The starting design was a 66-residue minibinder modeled against an archaeal Roadblock/LAMTOR2 domain-containing protein.

Starting design: SIQYQFIRVRIIFNGDKEVAEFIAKIRIEDGKLKQLDLTLDPDGSPLLNKIAELIAKYLVELFNAQ

Target: MSEKRPIEKLEGILKEINITGQIDESAIVSRSGLLICSTLPEKQHAETLVAMSATMFGAAEKAATELGIDLPDRIVIESKNGKLIGTGAGPKALLLVMTRPDINLGLVLVEMKKAVEKIKQALG

This is the structural model for those sequences.
């Protein structure tokens, strides 16, 4: 077996996402809420926050399906300390990023869109 | 440690044309979510309030699974 493992590809994508310095941390989460990988320094806190955020987005997707409307484009969670922005990254995963409050949202969304395409390729 | 936070949650739909929004008061103890209270917009559309109610239901299920 010499094939590069998917988690190694995903880790590389997270290292490359923050070209403009707008993103503090990032994470890739399974649609079941399991942390796949992240740049977060404290794994225990990251897993709880990330799981809650992924569950909120998944709940929104399920609600949209039950109500017969299109799936949501993204979730934005705001506090005085920063933002968490999440979006679908293919049928198996979500991409979540954490930023400071005063960031250029347009640049962050562009960086996330590029990363999502790479994540979809890596997960195939 | 014990923290209380107010967070504003927005779910963006339909090419940014529709937003479901609610405020959550959360209590985190030692890295675990211990309490979640949701406040819906009383003037929100019935569709958006239904989405918020379903989100609250699924979040309660997550807490009960811990």
């Amino acid at each position: 077996m010499s094939e590069k493992r998917p988690i190694e590809k995903l880790e590389g994508i997270l290292k490359e996402i923050n070209i403009t310095g707008q993103i503090d941390e990032s994470a890739i989460v399974s649609r079941s809420g399991l942390l796949i990988c992240s740049t977060l320094p404290e794994k225990q806190h990251a897993e709880t926050l990330v799981a809650m955020s992924a569950t909120m987005f998944g709940a929104a997707e399920k609600a949209a399906t039950e109500l017969g409307i299109d799936l949501p484009d993204r979730i934005v969670i705001e506090s005085k300390n920063g933002k968490l922005i999440g979006t679908g990254a293919g049928p198996k995963a979500l991409l979540l990023v954490m930023t400071r409050p005063d960031i250029n949202l347009g640049l962050v969304l562009v960086e996330m869109k590029k990363a999502v395409e790479k994540i979809k390729q890596a997960l195939g | 440690s014990i923290q209380y936070q107010f967070i504003r949650v927005r779910i963006i739909f339909n090419g940014d044309k529709e937003v479901a929004e609610f405020i959550a008061k959360i209590r985190i103890e030692d890295g675990k979510l211990k309490q979640l209270d949701l406040t819906l917009d009383p003037d929100g559309s019935p569709l958006l309030n239904k989405i918020a109610e379903l989100i609250a239901k699924y979040l309660v299920e997550l807490f009960n699974a811990q």

The binder's first strand paired with the target's edge strand from Asp73 to Glu78, while its helix lay across the target helix bearing Thr55, Ala59, Ala60 and Ala63. All structures and binding effects described here were computed, and none was tested experimentally.

Round 1 combined G15L, in a loop, with L33K, in the third strand. Gly15 had made a backbone hydrogen bond to target Asp73, and Leu33 had touched target Met52. Predicted affinity decreased. The complex could not be modeled reliably, so no contacts explained the loss.

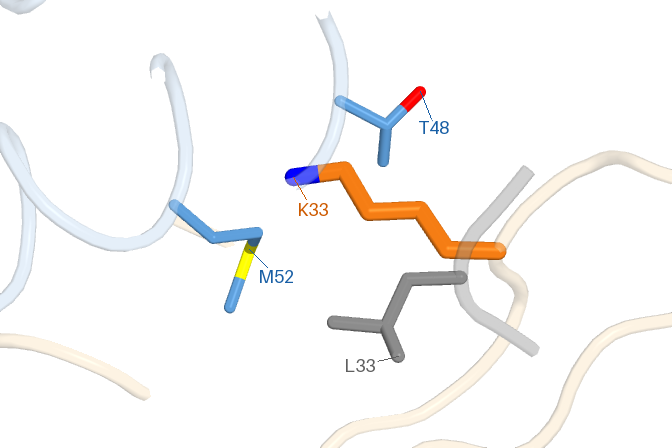
L33K near target Thr48 and Met52, with the old side chain gray, the new one orange and target residues blue. The close-ups each come from a single predicted structure, whose polar contacts are dashed; some don't hold up in repeat predictions, and the text doesn't count them.

Round 2 paired I11L in the first strand with I55T in the helix. Ile11 had rested against target Ala60, Pro72 and Ile75, and Ile55 against target Ala59 and Ala60. The pair came out far ahead in the prediction and became the best design so far. Leu11 gave up Pro72, while the threonine still met both alanines. A smaller residue may have let the helices fit together better, though this round did not separate the changes.

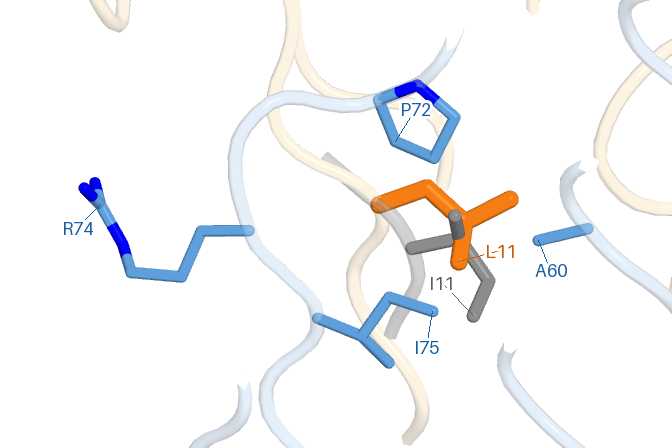
I11L beside target Ala60, Pro72 and Ile75.

In round 3, F13D and L54E replaced residues that had touched the target's loop at Asp70 to Pro72 and its helix at Ala63, Glu66 and Leu67, respectively. The predicted effect was strongly negative. Asp13 only grazed target Asp73, and Glu54 kept Ala63 but sat near the like-charged Glu66. Lost hydrophobic packing and repulsion were both plausible causes.

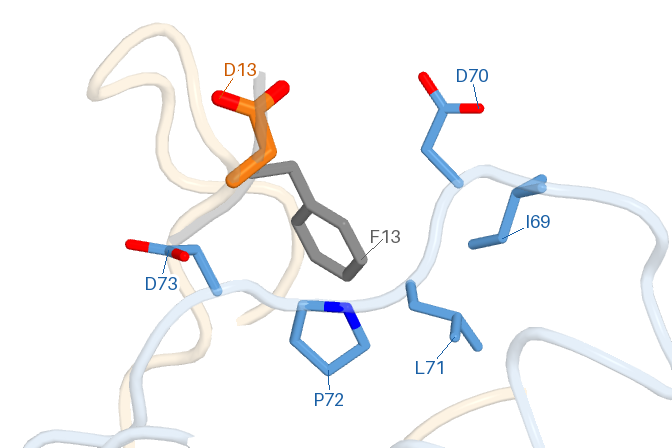
F13D beside target Ile69 through Asp73.

Round 4 tried L11V and T55I, where binder Leu11 had contacted target Ala60 and Ile75, and binder Thr55 target Ala59 and Ala60. The variant was far inferior by the score. Val11 added target Pro72 and Ile55 retained both alanines, so these contacts offered no clear explanation.

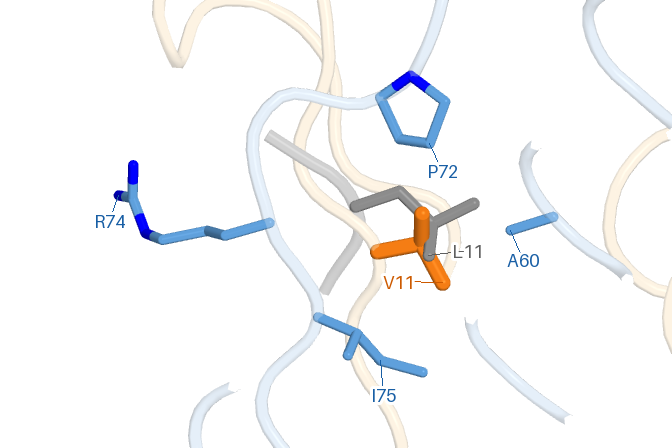
L11V near target Ala60, Pro72 and Ile75.

A24L, in round 5, changed a second-strand residue with no lasting hold on the target. It was computed to be unfavorable. Leu24 made no consistent contact either, but binder Phe13 and Tyr58 lost packing against target Asp70 and Glu66, respectively. The extra bulk may have disturbed the binder's own fold.

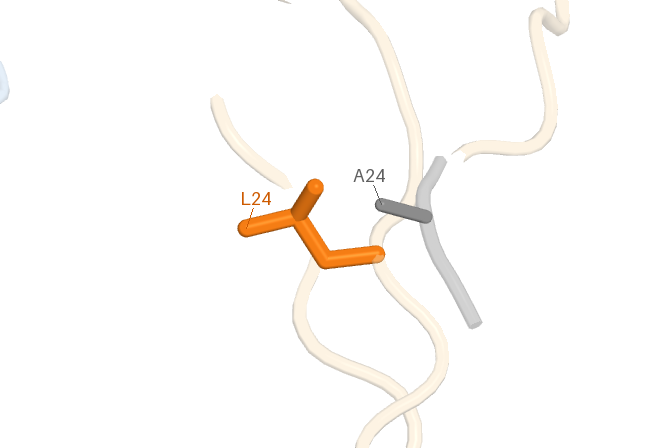
A24L, with no target residue close enough to draw.

Round 6 made I7L at a first-strand position lying against target Ile77. Predicted affinity was essentially unchanged, and Ile7 stayed. Leucine touched the same residue, suggesting that either hydrophobic shape could serve.

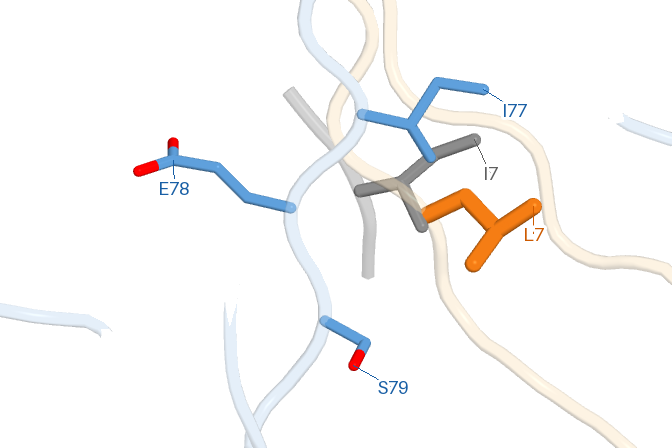
I7L alongside target Ile77, Glu78 and Ser79.

Round 7 tested L54H on the helix, where leucine had met target Ala63, Glu66 and Leu67. The variant fell far behind in the prediction. His54 retained Ala63 and Leu67, while binder Gln66 lost its hydrogen bond to target Thr55. Like glutamate earlier, the polar ring probably suited this largely nonpolar patch less well than leucine.

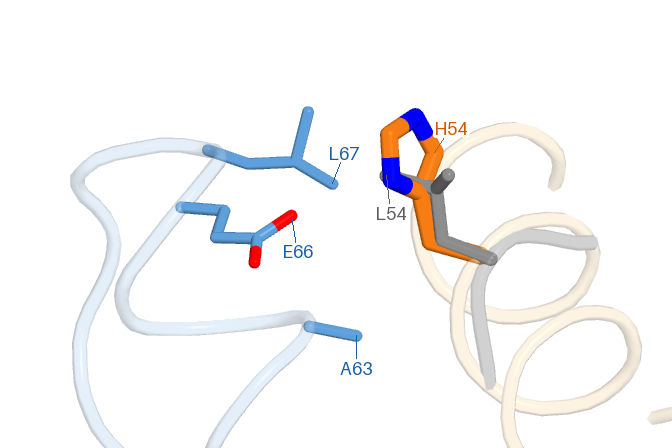
L54H facing target Ala63, Glu66 and Leu67.

In round 8, R10S replaced a first-strand arginine that had packed against target Val76, paired with its backbone and formed a salt bridge with target Glu78. The predicted effect was negative. Ser10 preserved only the backbone bond, apparently offering nothing in exchange for the lost side-chain contacts.

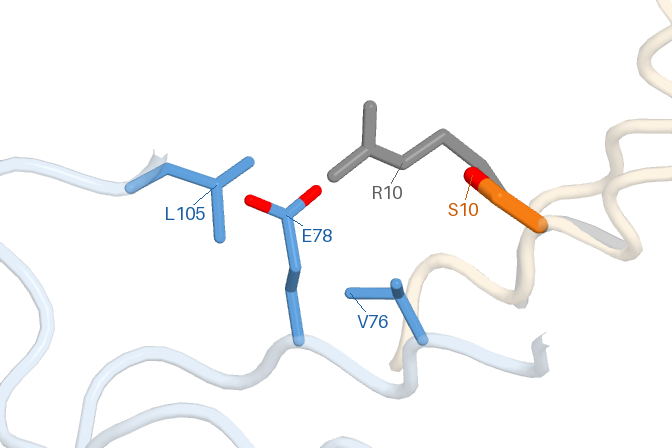
R10S near target Val76 and Glu78.

Round 9 reversed a loop charge with D16K, where aspartate had formed a salt bridge with target Arg74. Predicted affinity fell. Lys16 found no stable partner, consistent with a positive side chain losing the attraction to arginine.

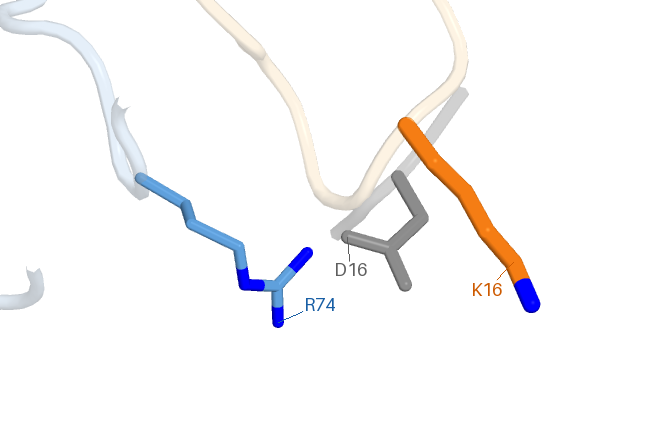
D16K near target Arg74.

Round 10 changed strand neighbors with I12D and F13H. Ile12 had packed against target Arg74 and made backbone bonds to it and Asp73, while Phe13 had covered target Asp70 to Pro72. The combination was computed to be highly unfavorable. Asp12 added a salt bridge to Arg74, but His13 touched only Pro72, and binder Arg10 lost its bridge to target Glu78. The new charge pair seemingly could not offset those losses.

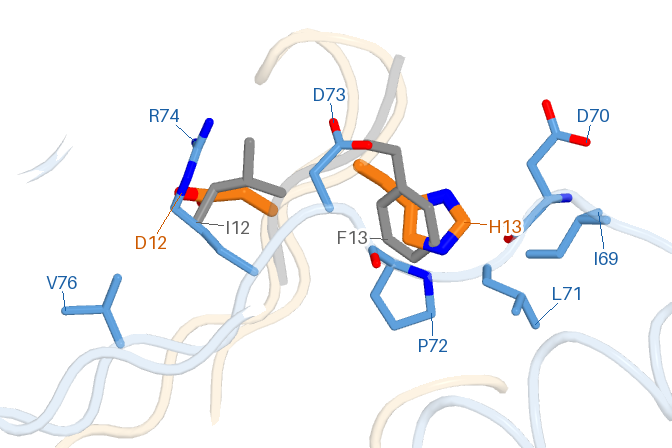
I12D and F13H beside target Ile69 through Arg74 and Val76.

Round 11 brought Y58F and L62K to the helix. Tyr58 had lain against target Ala59, Lys62, Ala63 and Glu66, hydrogen bonding to the glutamate, and Leu62 had touched target Ala59. This variant was inferior by the score. Phe58 kept the packing but lacked the bonding hydroxyl, and the new lysine touched target Thr55 instead of Ala59. Either difference could have mattered.

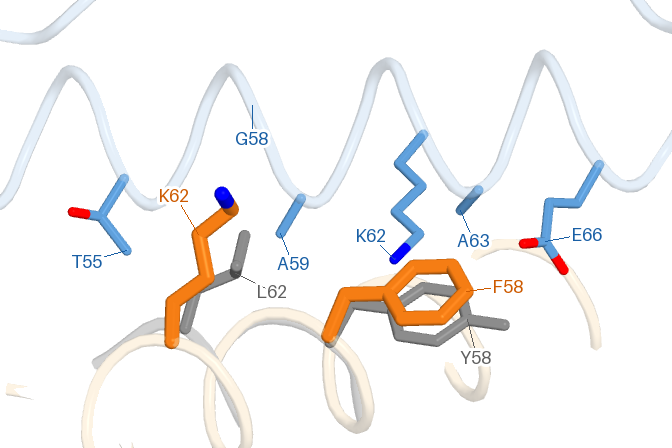
Y58F and L62K opposite target Thr55, Ala59, Lys62 and Glu66.

In round 12, R10Y replaced the arginine that had engaged target Val76 and Glu78. The prediction came out about level, and the change was not kept. Tyr10 held the backbone bond and packed against both residues, so aromatic surface may have compensated for the salt bridge.

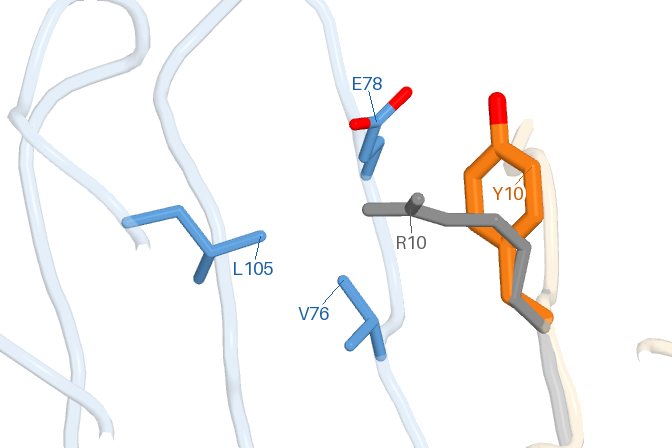
R10Y beside target Val76 and Glu78.

Round 13 combined R10S, at that same contact with target Val76 and Glu78, with K50R, at a helix position touching target Leu67. Predicted affinity decreased. Arg50 still reached Leu67 and Ser10 again kept only its backbone bond, making the serine the likelier cause.

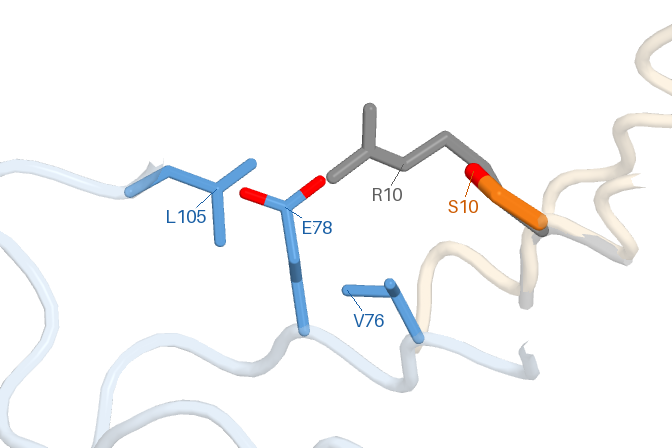
R10S with target Val76, Glu78 and Leu105.

Round 14 introduced I7S and T55K, where the old residues had touched target Ile77 and the target's Ala59 and Ala60, respectively. The pair came out behind in the prediction. The binder shifted, with Ser7 making a backbone bond to target Glu78 and Lys55 retaining only Ala59. Serine probably offered too little nonpolar surface, and lysine may have been too long for its site.

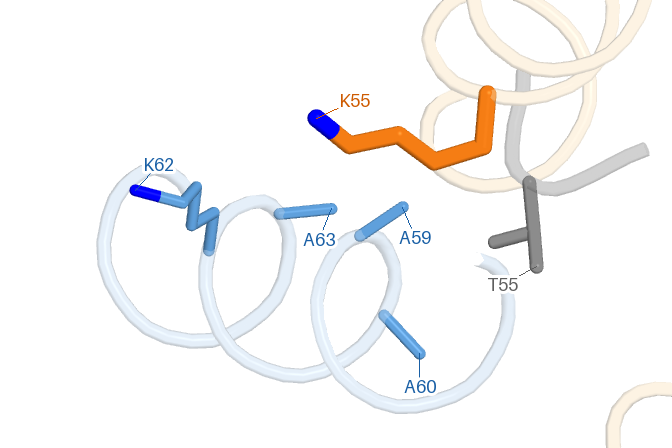
T55K near target Ala59 and Ala60, with the old binder laid onto the new pose.

Round 15 joined I12E with Q66N. Ile12 had leaned on target Arg74, and the binder's terminal Gln66 had hydrogen bonded to target Thr55. The predicted effect was negative. Glu12 formed a salt bridge with Arg74, but binder Asp16 and Arg10 lost their bridges, and Asn66 had no persistent contact. As in round 10, an acid here seemed to trade away existing interactions.

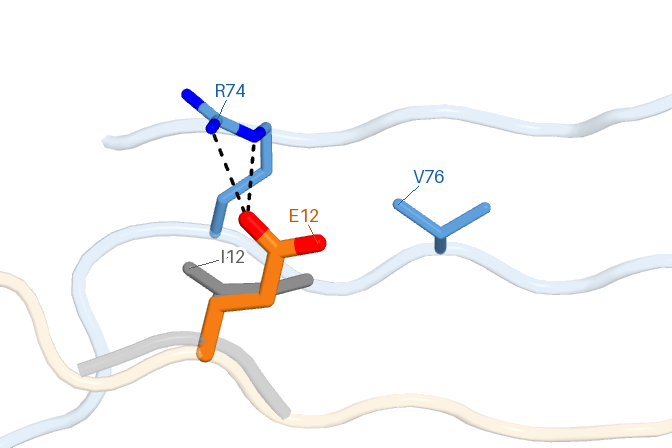
I12E next to target Arg74 and Val76.

Round 16 tried R10N with L11V. Arg10 had engaged target Val76 and Glu78, and Leu11 target Ala60 and Ile75. Predicted affinity increased greatly, giving a new best design so far. Asn10 kept only the backbone bond, Val11 added target Pro72, and binder Ile2 and Tyr4 reached the target's His45 to Leu49 region. Valine, which favors strands, may have seated this one better, although neither change was tested alone.

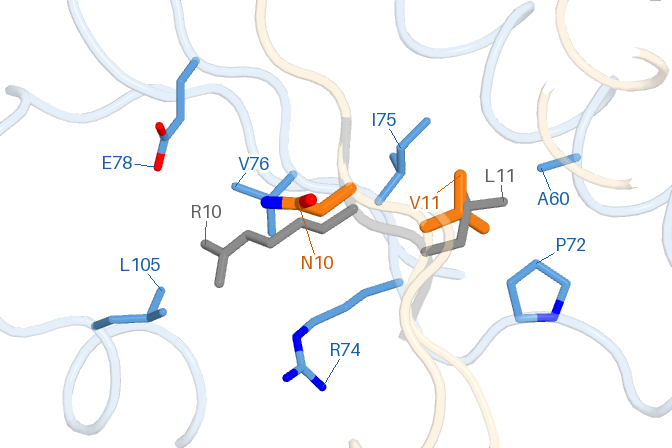
R10N and L11V among target Ala60, Pro72, Ile75, Val76 and Glu78.

Round 17 applied T55I alone to the binder threonine facing target Ala59 and Ala60. It was computed to be strongly unfavorable. Ile55 touched only Ala60, and the new contacts of binder Ile2 and Tyr4 disappeared. The larger side chain probably crowded the closely set helices, which would also account for round 4 and suggests that I55T contributed in round 2.

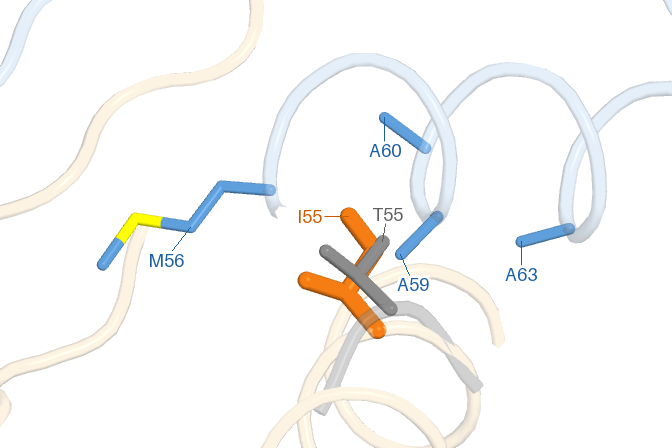
T55I opposite target Met56, Ala59, Ala60 and Ala63.

In round 18, Q5F replaced an early first-strand residue that had made no regular target contact. The variant was superior by the score and became the best design so far. Phe5 nestled against target His45, Thr48, Leu49 and Met52, while binder Ser1 and Gln3 took over from Ile2 and Tyr4 in contacting that region. The ring likely helped by covering nonpolar surface that glutamine had left unused.

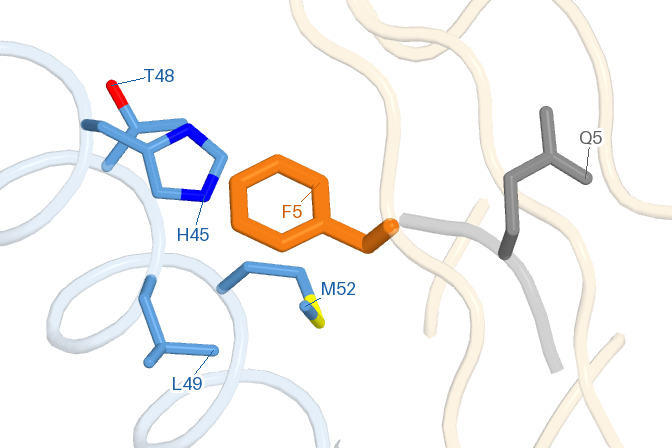
Q5F by target His45, Thr48, Leu49 and Met52, with the old binder laid onto the new pose.

Round 19 combined R8K and I51A. Arg8 had held target Glu78 through backbone pairing, packing and a salt bridge, and Ile51 on the helix had touched target Ile69. Predicted affinity hardly moved, so neither change was kept. Lys8 retained only the backbone bond, and Ala51 merely brushed target Ala63 and Leu67. Binder Leu47 picked up target Leu67 and Ile69, perhaps compensating.

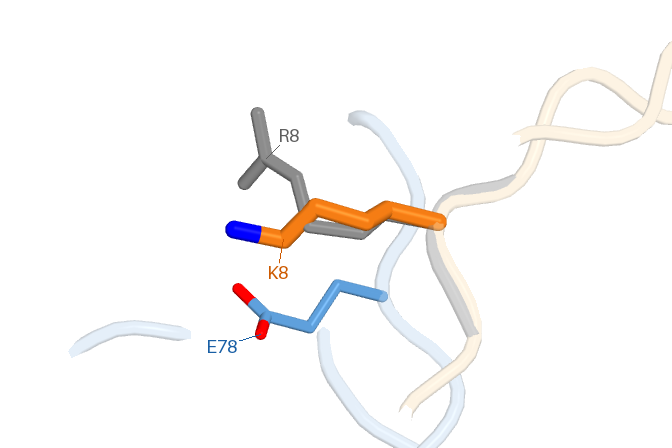
R8K beside target Glu78.

The best design overall came from round 18. It carried Q5F, R10N, I11V and I55T relative to the start and was far ahead of it in the prediction.

Final design: SIQYFFIRVNVIFNGDKEVAEFIAKIRIEDGKLKQLDLTLDPDGSPLLNKIAELTAKYLVELFNAQ

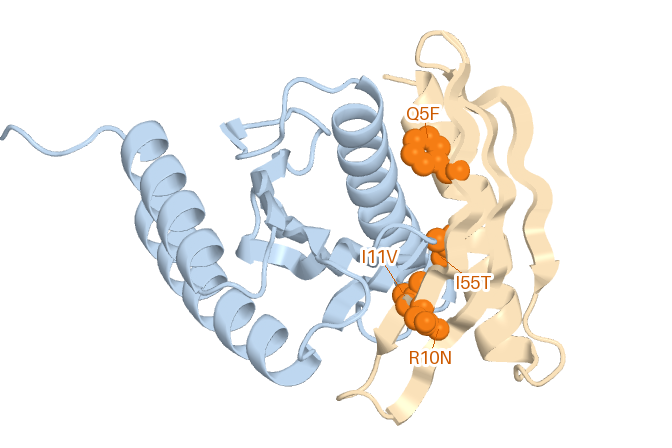
The final complex, with the target pale blue, the binder pale orange and side chains that differ from the start as orange spheres.

For this target, the predictions favored a binder strand that paired with the exposed edge through the backbone at positions 8, 10 and 12 and carried hydrophobic side chains. Phe5 covered the target patch around Leu49 and Met52, isoleucine or leucine at 7 met target Ile77, Val11 fitted among target Ala60, Pro72 and Ile75, and Phe13 lay on the adjoining loop. Salt bridges to target Glu78 appeared dispensable: position 10 accepted tyrosine, or asparagine alongside Val11, though serine fell behind.

On the binder helix, the predictions preferred a compact threonine at 55 opposite the target's alanines and leucine at 54, with Tyr58 retained to hydrogen bond with target Glu66. In the loop, they favored Asp16 over lysine near target Arg74. The clearest things to avoid were isoleucine at 55, histidine at 54 and leucine at 24. Acids at 12 or 54, polar residues at 7 or 13 and lysine at 55 were also disfavored, though only tested alongside other changes.